Student: The target is a bacterial protein with a HicB-like antitoxin domain. Its sequence is MKTTNYIAFLYKDEDSDAYNIVIPDIEGAFSYGDNFEHAVEMAKELLEISIDDPNNLPIAHQLKYFTSQKLEELDIPKDSIPQIIEYKQKAKKRITVNLHISALNAIDEYMGKNGLKNRSAFLEDSALLRLSSN

The starting design, a 91-residue minibinder, is MSKLLQEGAKQLREKVKEKVPEAEEKGIFNGMTPEEIDEFIDKTFRRGFNAIENLAKQGKEFKIFIDIEPNPKNPKKPRPRIHAILKKPKQ

What is the site like?

Tutor: A target strand carrying Phe30, Ser31 and Tyr32 lies beside a helix bearing Met42, Leu46 and Ile49, with acidic residues such as Glu27, Asp34 and Glu45 around them. The binder pairs its second strand with that strand and lays its second helix alongside. All structures and binding effects here are computed, not measured.

Student: Is the N54M/L86R variant predicted to improve on the starting design?

Tutor: No, it is roughly equal. On the binder's helix, Met54 packs against target Phe30 as asparagine did. On its strand, Arg86 keeps the backbone hydrogen bond to target Gly28 and adds a salt bridge to Glu27, with no net benefit. The start remains the parent, meaning the best design so far.

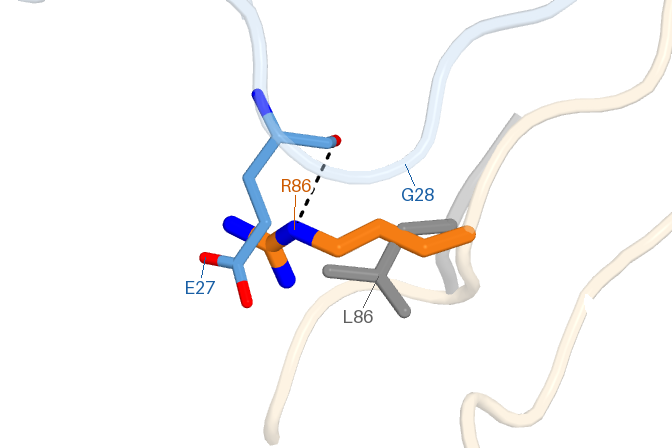
L86R beside target Glu27 and Gly28, with the old side chain gray, the new one orange and target residues blue. The close-ups each come from a single predicted structure, whose polar contacts are dashed; the text goes by what most predictions agree on, which may be fewer bonds.

Student: Is R79L/R81H expected to bind more strongly?

Tutor: No, far more weakly, with no reliable pose. In the parent's strand, Arg79 rests on target Asp34 and His38, while Arg81 lies against Met42 and pairs with Glu45. Losing long, positive side chains near these acids is a plausible cause.

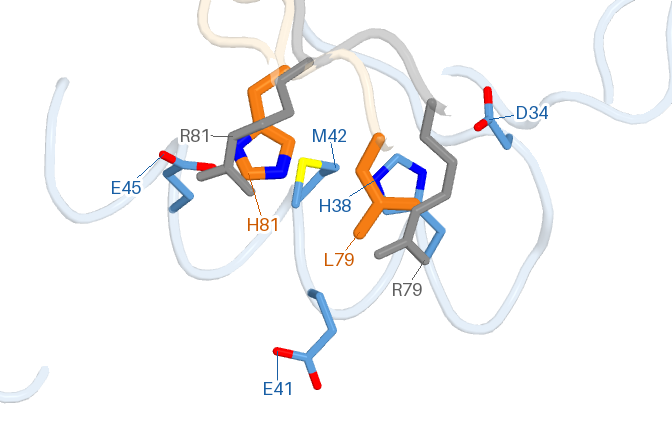
R79L and R81H near target Asp34, His38, Met42 and Glu45.

Student: Would R81Y/H83E hurt binding?

Tutor: Yes, it is predicted to hurt badly, and the binder cannot be placed with confidence. The parent's His83 hydrogen-bonds to target Ser31 and Glu45 and nestles against Met42, Leu46 and Ile49. Glutamate would bring negative charge beside Glu45 just as Arg81's salt bridge disappears, though either substitution might suffice.

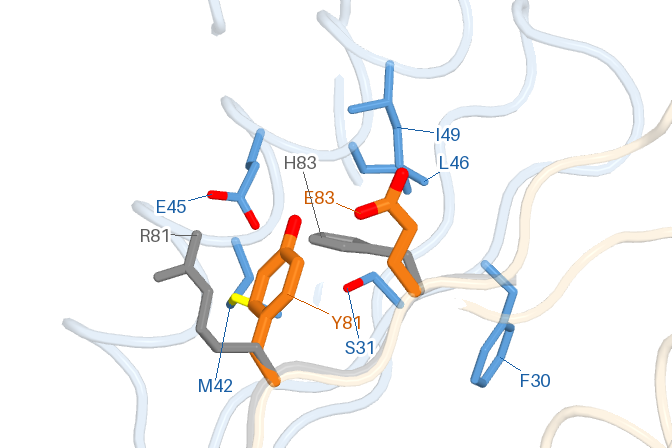
R81Y and H83E laid onto the parent's pose, near target Ser31, Met42, Glu45 and Ile49.

Student: True or false: N50T/L55V strengthens predicted binding.

Tutor: True, and this becomes the parent. On the binder's helix, Thr50 only grazes target Asn20, where asparagine made a hydrogen bond, and Val55 sits against Gly28 as leucine did. Binder Arg47 switches its salt bridge from target Asp34 to Asp13. These contacts don't explain the gain.

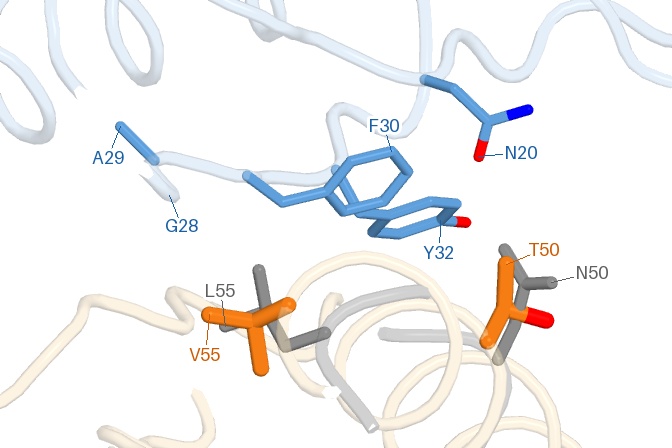
N50T and L55V near target Asn20, Gly28 and Phe30.

Student: Is R79H/H83Y a predicted improvement on that parent?

Tutor: No, a large step backward, without a dependable pose. Tyrosine may be too bulky for His83's niche among target Met42, Glu45, Leu46 and Ile49, but Arg79, which lay against Asp34 and His38, changes too.

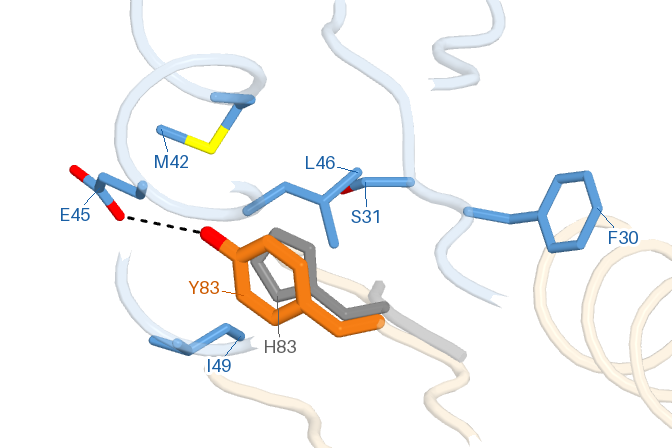
H83Y among target Ser31, Met42, Glu45, Leu46 and Ile49.

Student: Is R47L/R79Y a stronger binder in the model?

Tutor: No, weaker. Binder Leu47 keeps the packing on target Tyr32 but cannot form arginine's salt bridge to Asp13, which binder Arg46 takes over. Tyr79 retains the contacts with target Asp34 and His38 and adds a hydrogen bond to Asn35. Removing positive charge near an acidic surface may outweigh that addition.

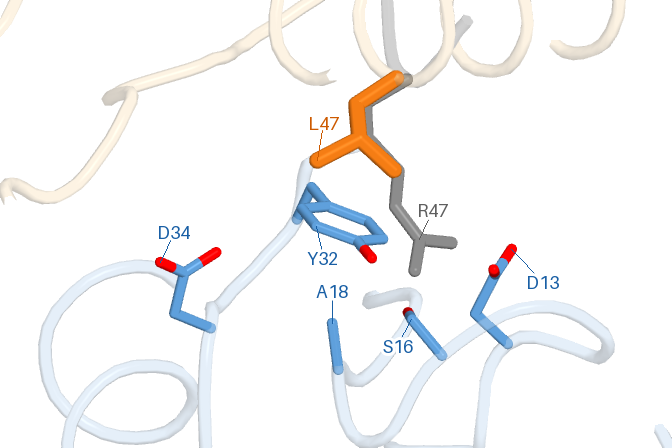
R47L near target Asp13, Tyr32 and Asp34.

Student: Would E69D/I82V hurt?

Tutor: No, it should actually help, and it becomes the parent. On the binder's first strand, the shorter Asp69 loses glutamate's hydrogen bond to target His38. On the second, Val82 still packs on target Tyr32 and bonds to Ser31, though a backbone bond to Tyr32 goes. Binder Arg79 gains a salt bridge to target Asp34, which may contribute.

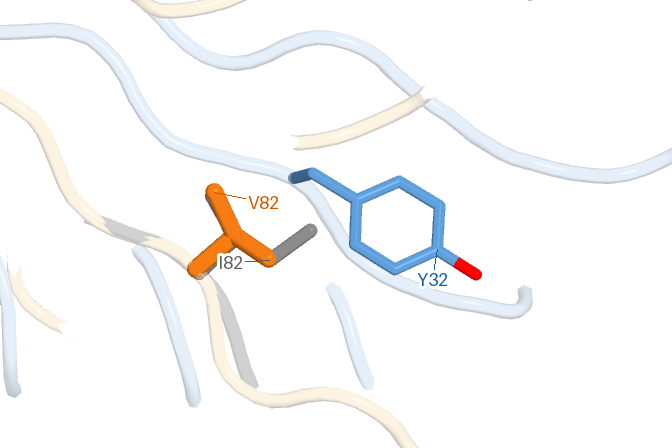
I82V beside target Tyr32.

Student: True or false: K43D/A84G strengthens binding.

Tutor: False; predicted binding gets weaker. The binder's helical Lys43 hydrogen-bonded to target Tyr32 and paired with Asp34, whereas aspartate makes no lasting contact and could repel that acid. Gly84 keeps alanine's backbone bond to target Phe30, but its flexibility may loosen the strand.

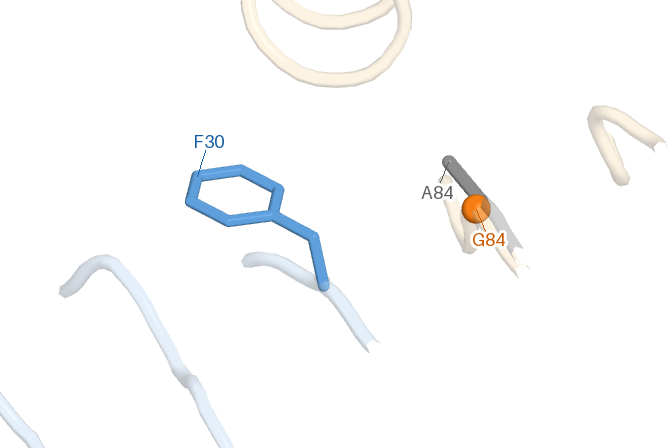
A84G beside target Phe30.

Student: Is K43E/F65L predicted to improve on the parent?

Tutor: No, it is a large step backward. Binder Glu43 also gives up lysine's bonds to target Tyr32 and Asp34. On the first strand, Leu65 still touches target Ile49, as the larger phenylalanine did. Both acids at 43 suggest unfavorable charge, though neither is tested alone.

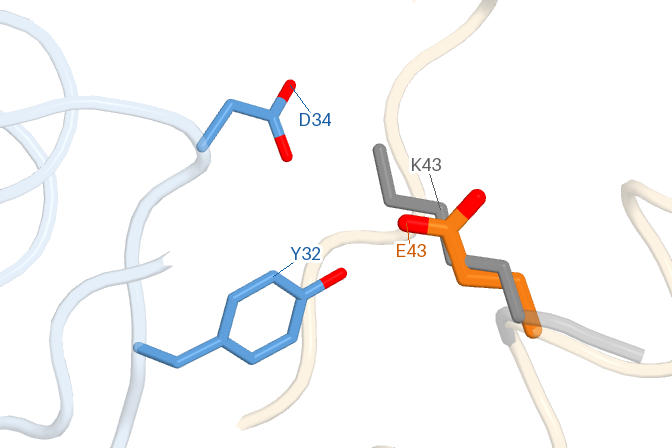
K43E near target Tyr32 and Asp34.

Student: Is I85Q expected to be a stronger binder?

Tutor: No, much weaker, and no convincing pose emerges. Ile85, on the binder's pairing strand, packs against target Ile49 and Ser50. This lone substitution suggests that a polar amide is a poor replacement for a hydrophobic side chain against that helix.

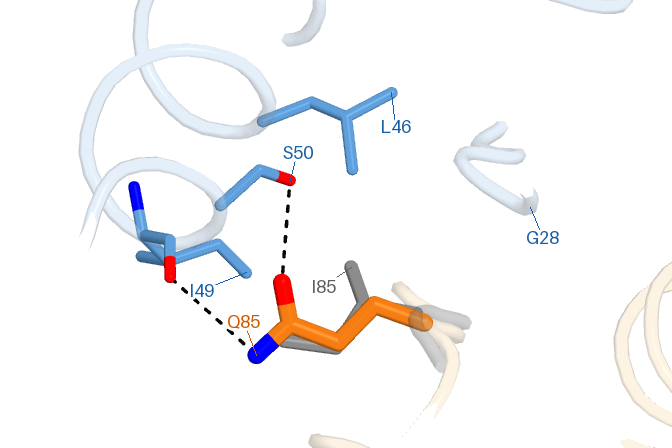
I85Q near target Leu46, Ile49 and Ser50.

Student: Would Q58L/P80A hurt?

Tutor: No, it is predicted to help, so both carry forward. Helix position 58 only skims the target around Gly28, before and after, and strand residue Ala80 touches target Tyr32 less than proline did. Binder Arg47 moves from target Asp13 to Asp34, whose bridge with binder Lys43 goes, and binder Thr50 settles against target Asn20. The benefit may be indirect.

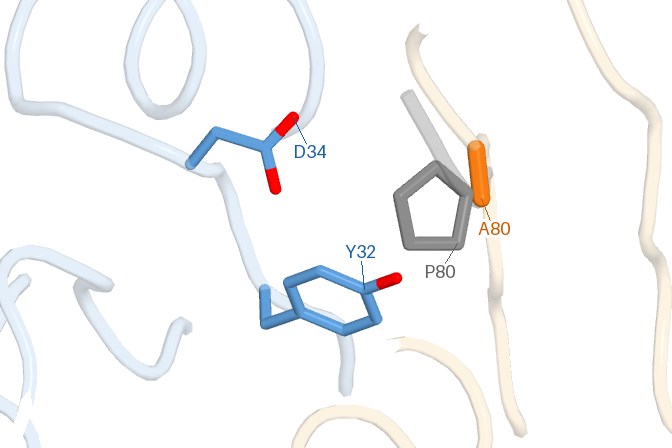
P80A near target Tyr32 and Asp34.

Student: True or false: R47Q/K60S strengthens binding.

Tutor: False; modelled binding gets far weaker. Binder Gln47 still lies on target Tyr32 but loses arginine's contact with Ala18 and salt bridge to Asp34. In the loop after the helix, Ser60 loses lysine's bridge to target Glu27. Binder Lys43 regains its bridge to Asp34, apparently too little compensation.

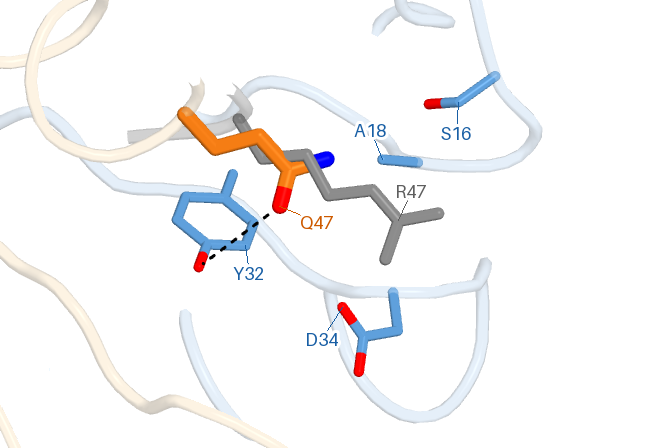
R47Q near target Ala18, Tyr32 and Asp34.

Student: Is G48A a predicted improvement on the parent?

Tutor: Yes, and it becomes the parent. Binder Gly48 hardly reached target Tyr32, whereas alanine's methyl group packs against it. Alanine also favors helices, so it may both fill a gap and steady the binder. Binder Ile85 now reaches target Leu46 as well.

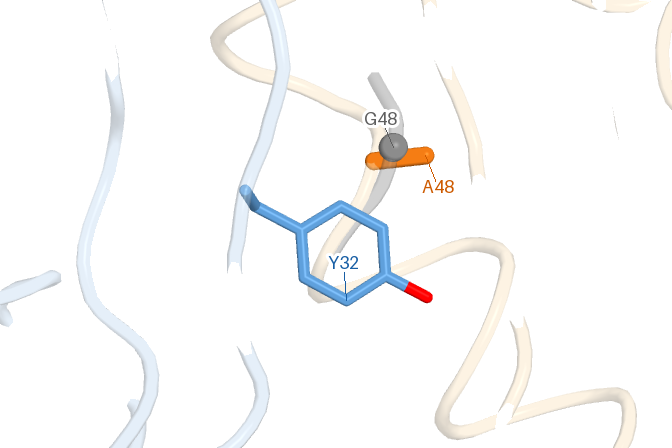
G48A beside target Tyr32.

Student: Is D42E a stronger binder?

Tutor: No, it is predicted to bind about as well, so the parent stays. Neither acid at this binder helix position keeps contact with the target, so the extra length probably has little to act on.

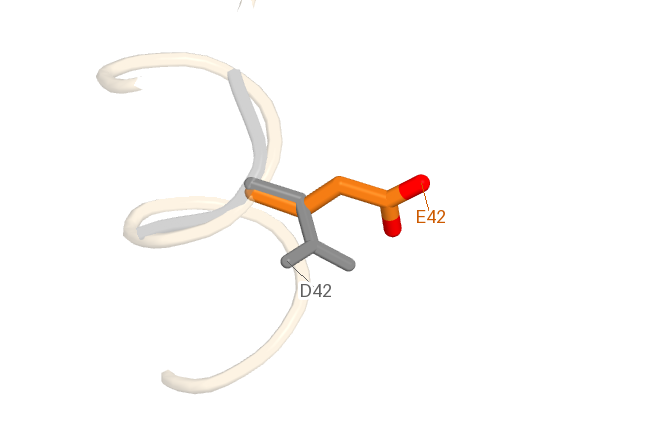
D42E, with the parent laid onto the variant's pose and no target residue close enough to draw.

Student: Would A84M hurt?

Tutor: Yes, it is predicted to hurt greatly. Binder Met84 preserves the backbone bond to target Phe30, but the binder's Ala48, Thr50 and Ala51 lose their packing on target Tyr32, Asn20 and Ser31, respectively. The larger side chain may wedge the helix away from the target.

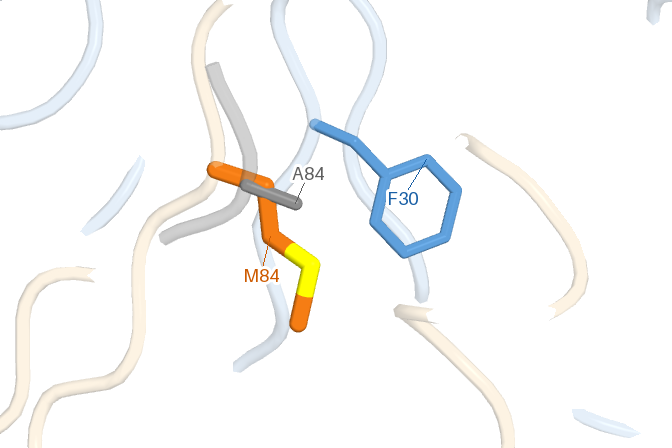
A84M beside target Phe30.

Student: True or false: K60L strengthens binding.

Tutor: False; predicted binding gets weaker. Binder Leu60 makes no stable target contact, so lysine's salt bridge to Glu27 is gone, and the same helix contacts slip. Serine also lost that bridge, supporting the inference that positive charge helps here.

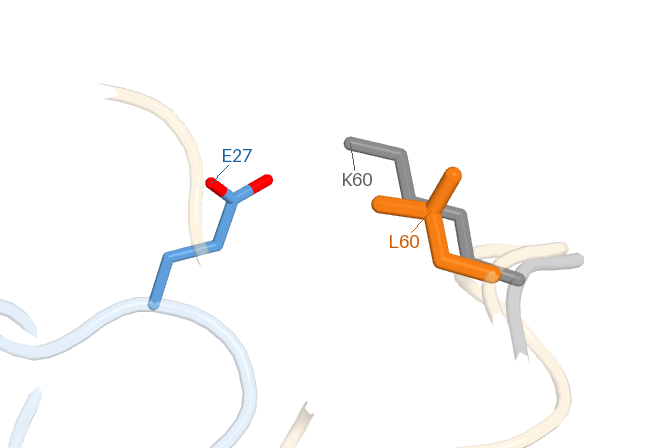
K60L near target Glu27.

Student: Which design is best overall?

Tutor: The one carrying G48A, N50T, L55V, Q58L, E69D, P80A and I82V. It is predicted to bind far better than the start, with a confidently modelled interface. Its sequence is MSKLLQEGAKQLREKVKEKVPEAEEKGIFNGMTPEEIDEFIDKTFRRAFTAIENVAKLGKEFKIFIDIDPNPKNPKKPRARVHAILKKPKQ

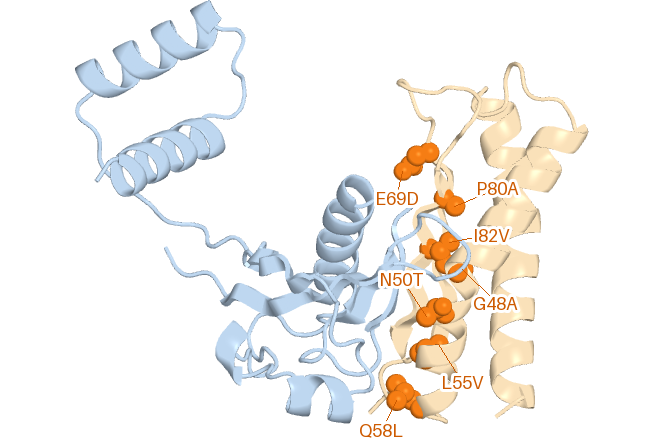
The final complex, with the target pale blue, the binder pale orange and side chains that differ from the start as orange spheres.

Student: What does this target want from a binder?

Tutor: The predictions favor a binder strand whose backbone pairs with target Gly28 and Phe30 through positions 86 and 84. That strand presents hydrophobic Ile85 to target Leu46 and Ile49, and His83 to the niche between Ser31 and the target helix. They favor alanine at binder 84, and alanine over glycine at 48, against target Tyr32.

Around this core they favor positive binder residues: Lys60 for target Glu27 and, on evidence from paired substitutions only, Arg47 and Arg79 near Asp34 and Arg81 for Glu45. They argue against bulk at binder 84, a polar amide at 85 and loss of the charge at 60, and less certainly against acids at 43 or replacing His83. An added salt bridge or hydrogen bond does not guarantee better predicted binding.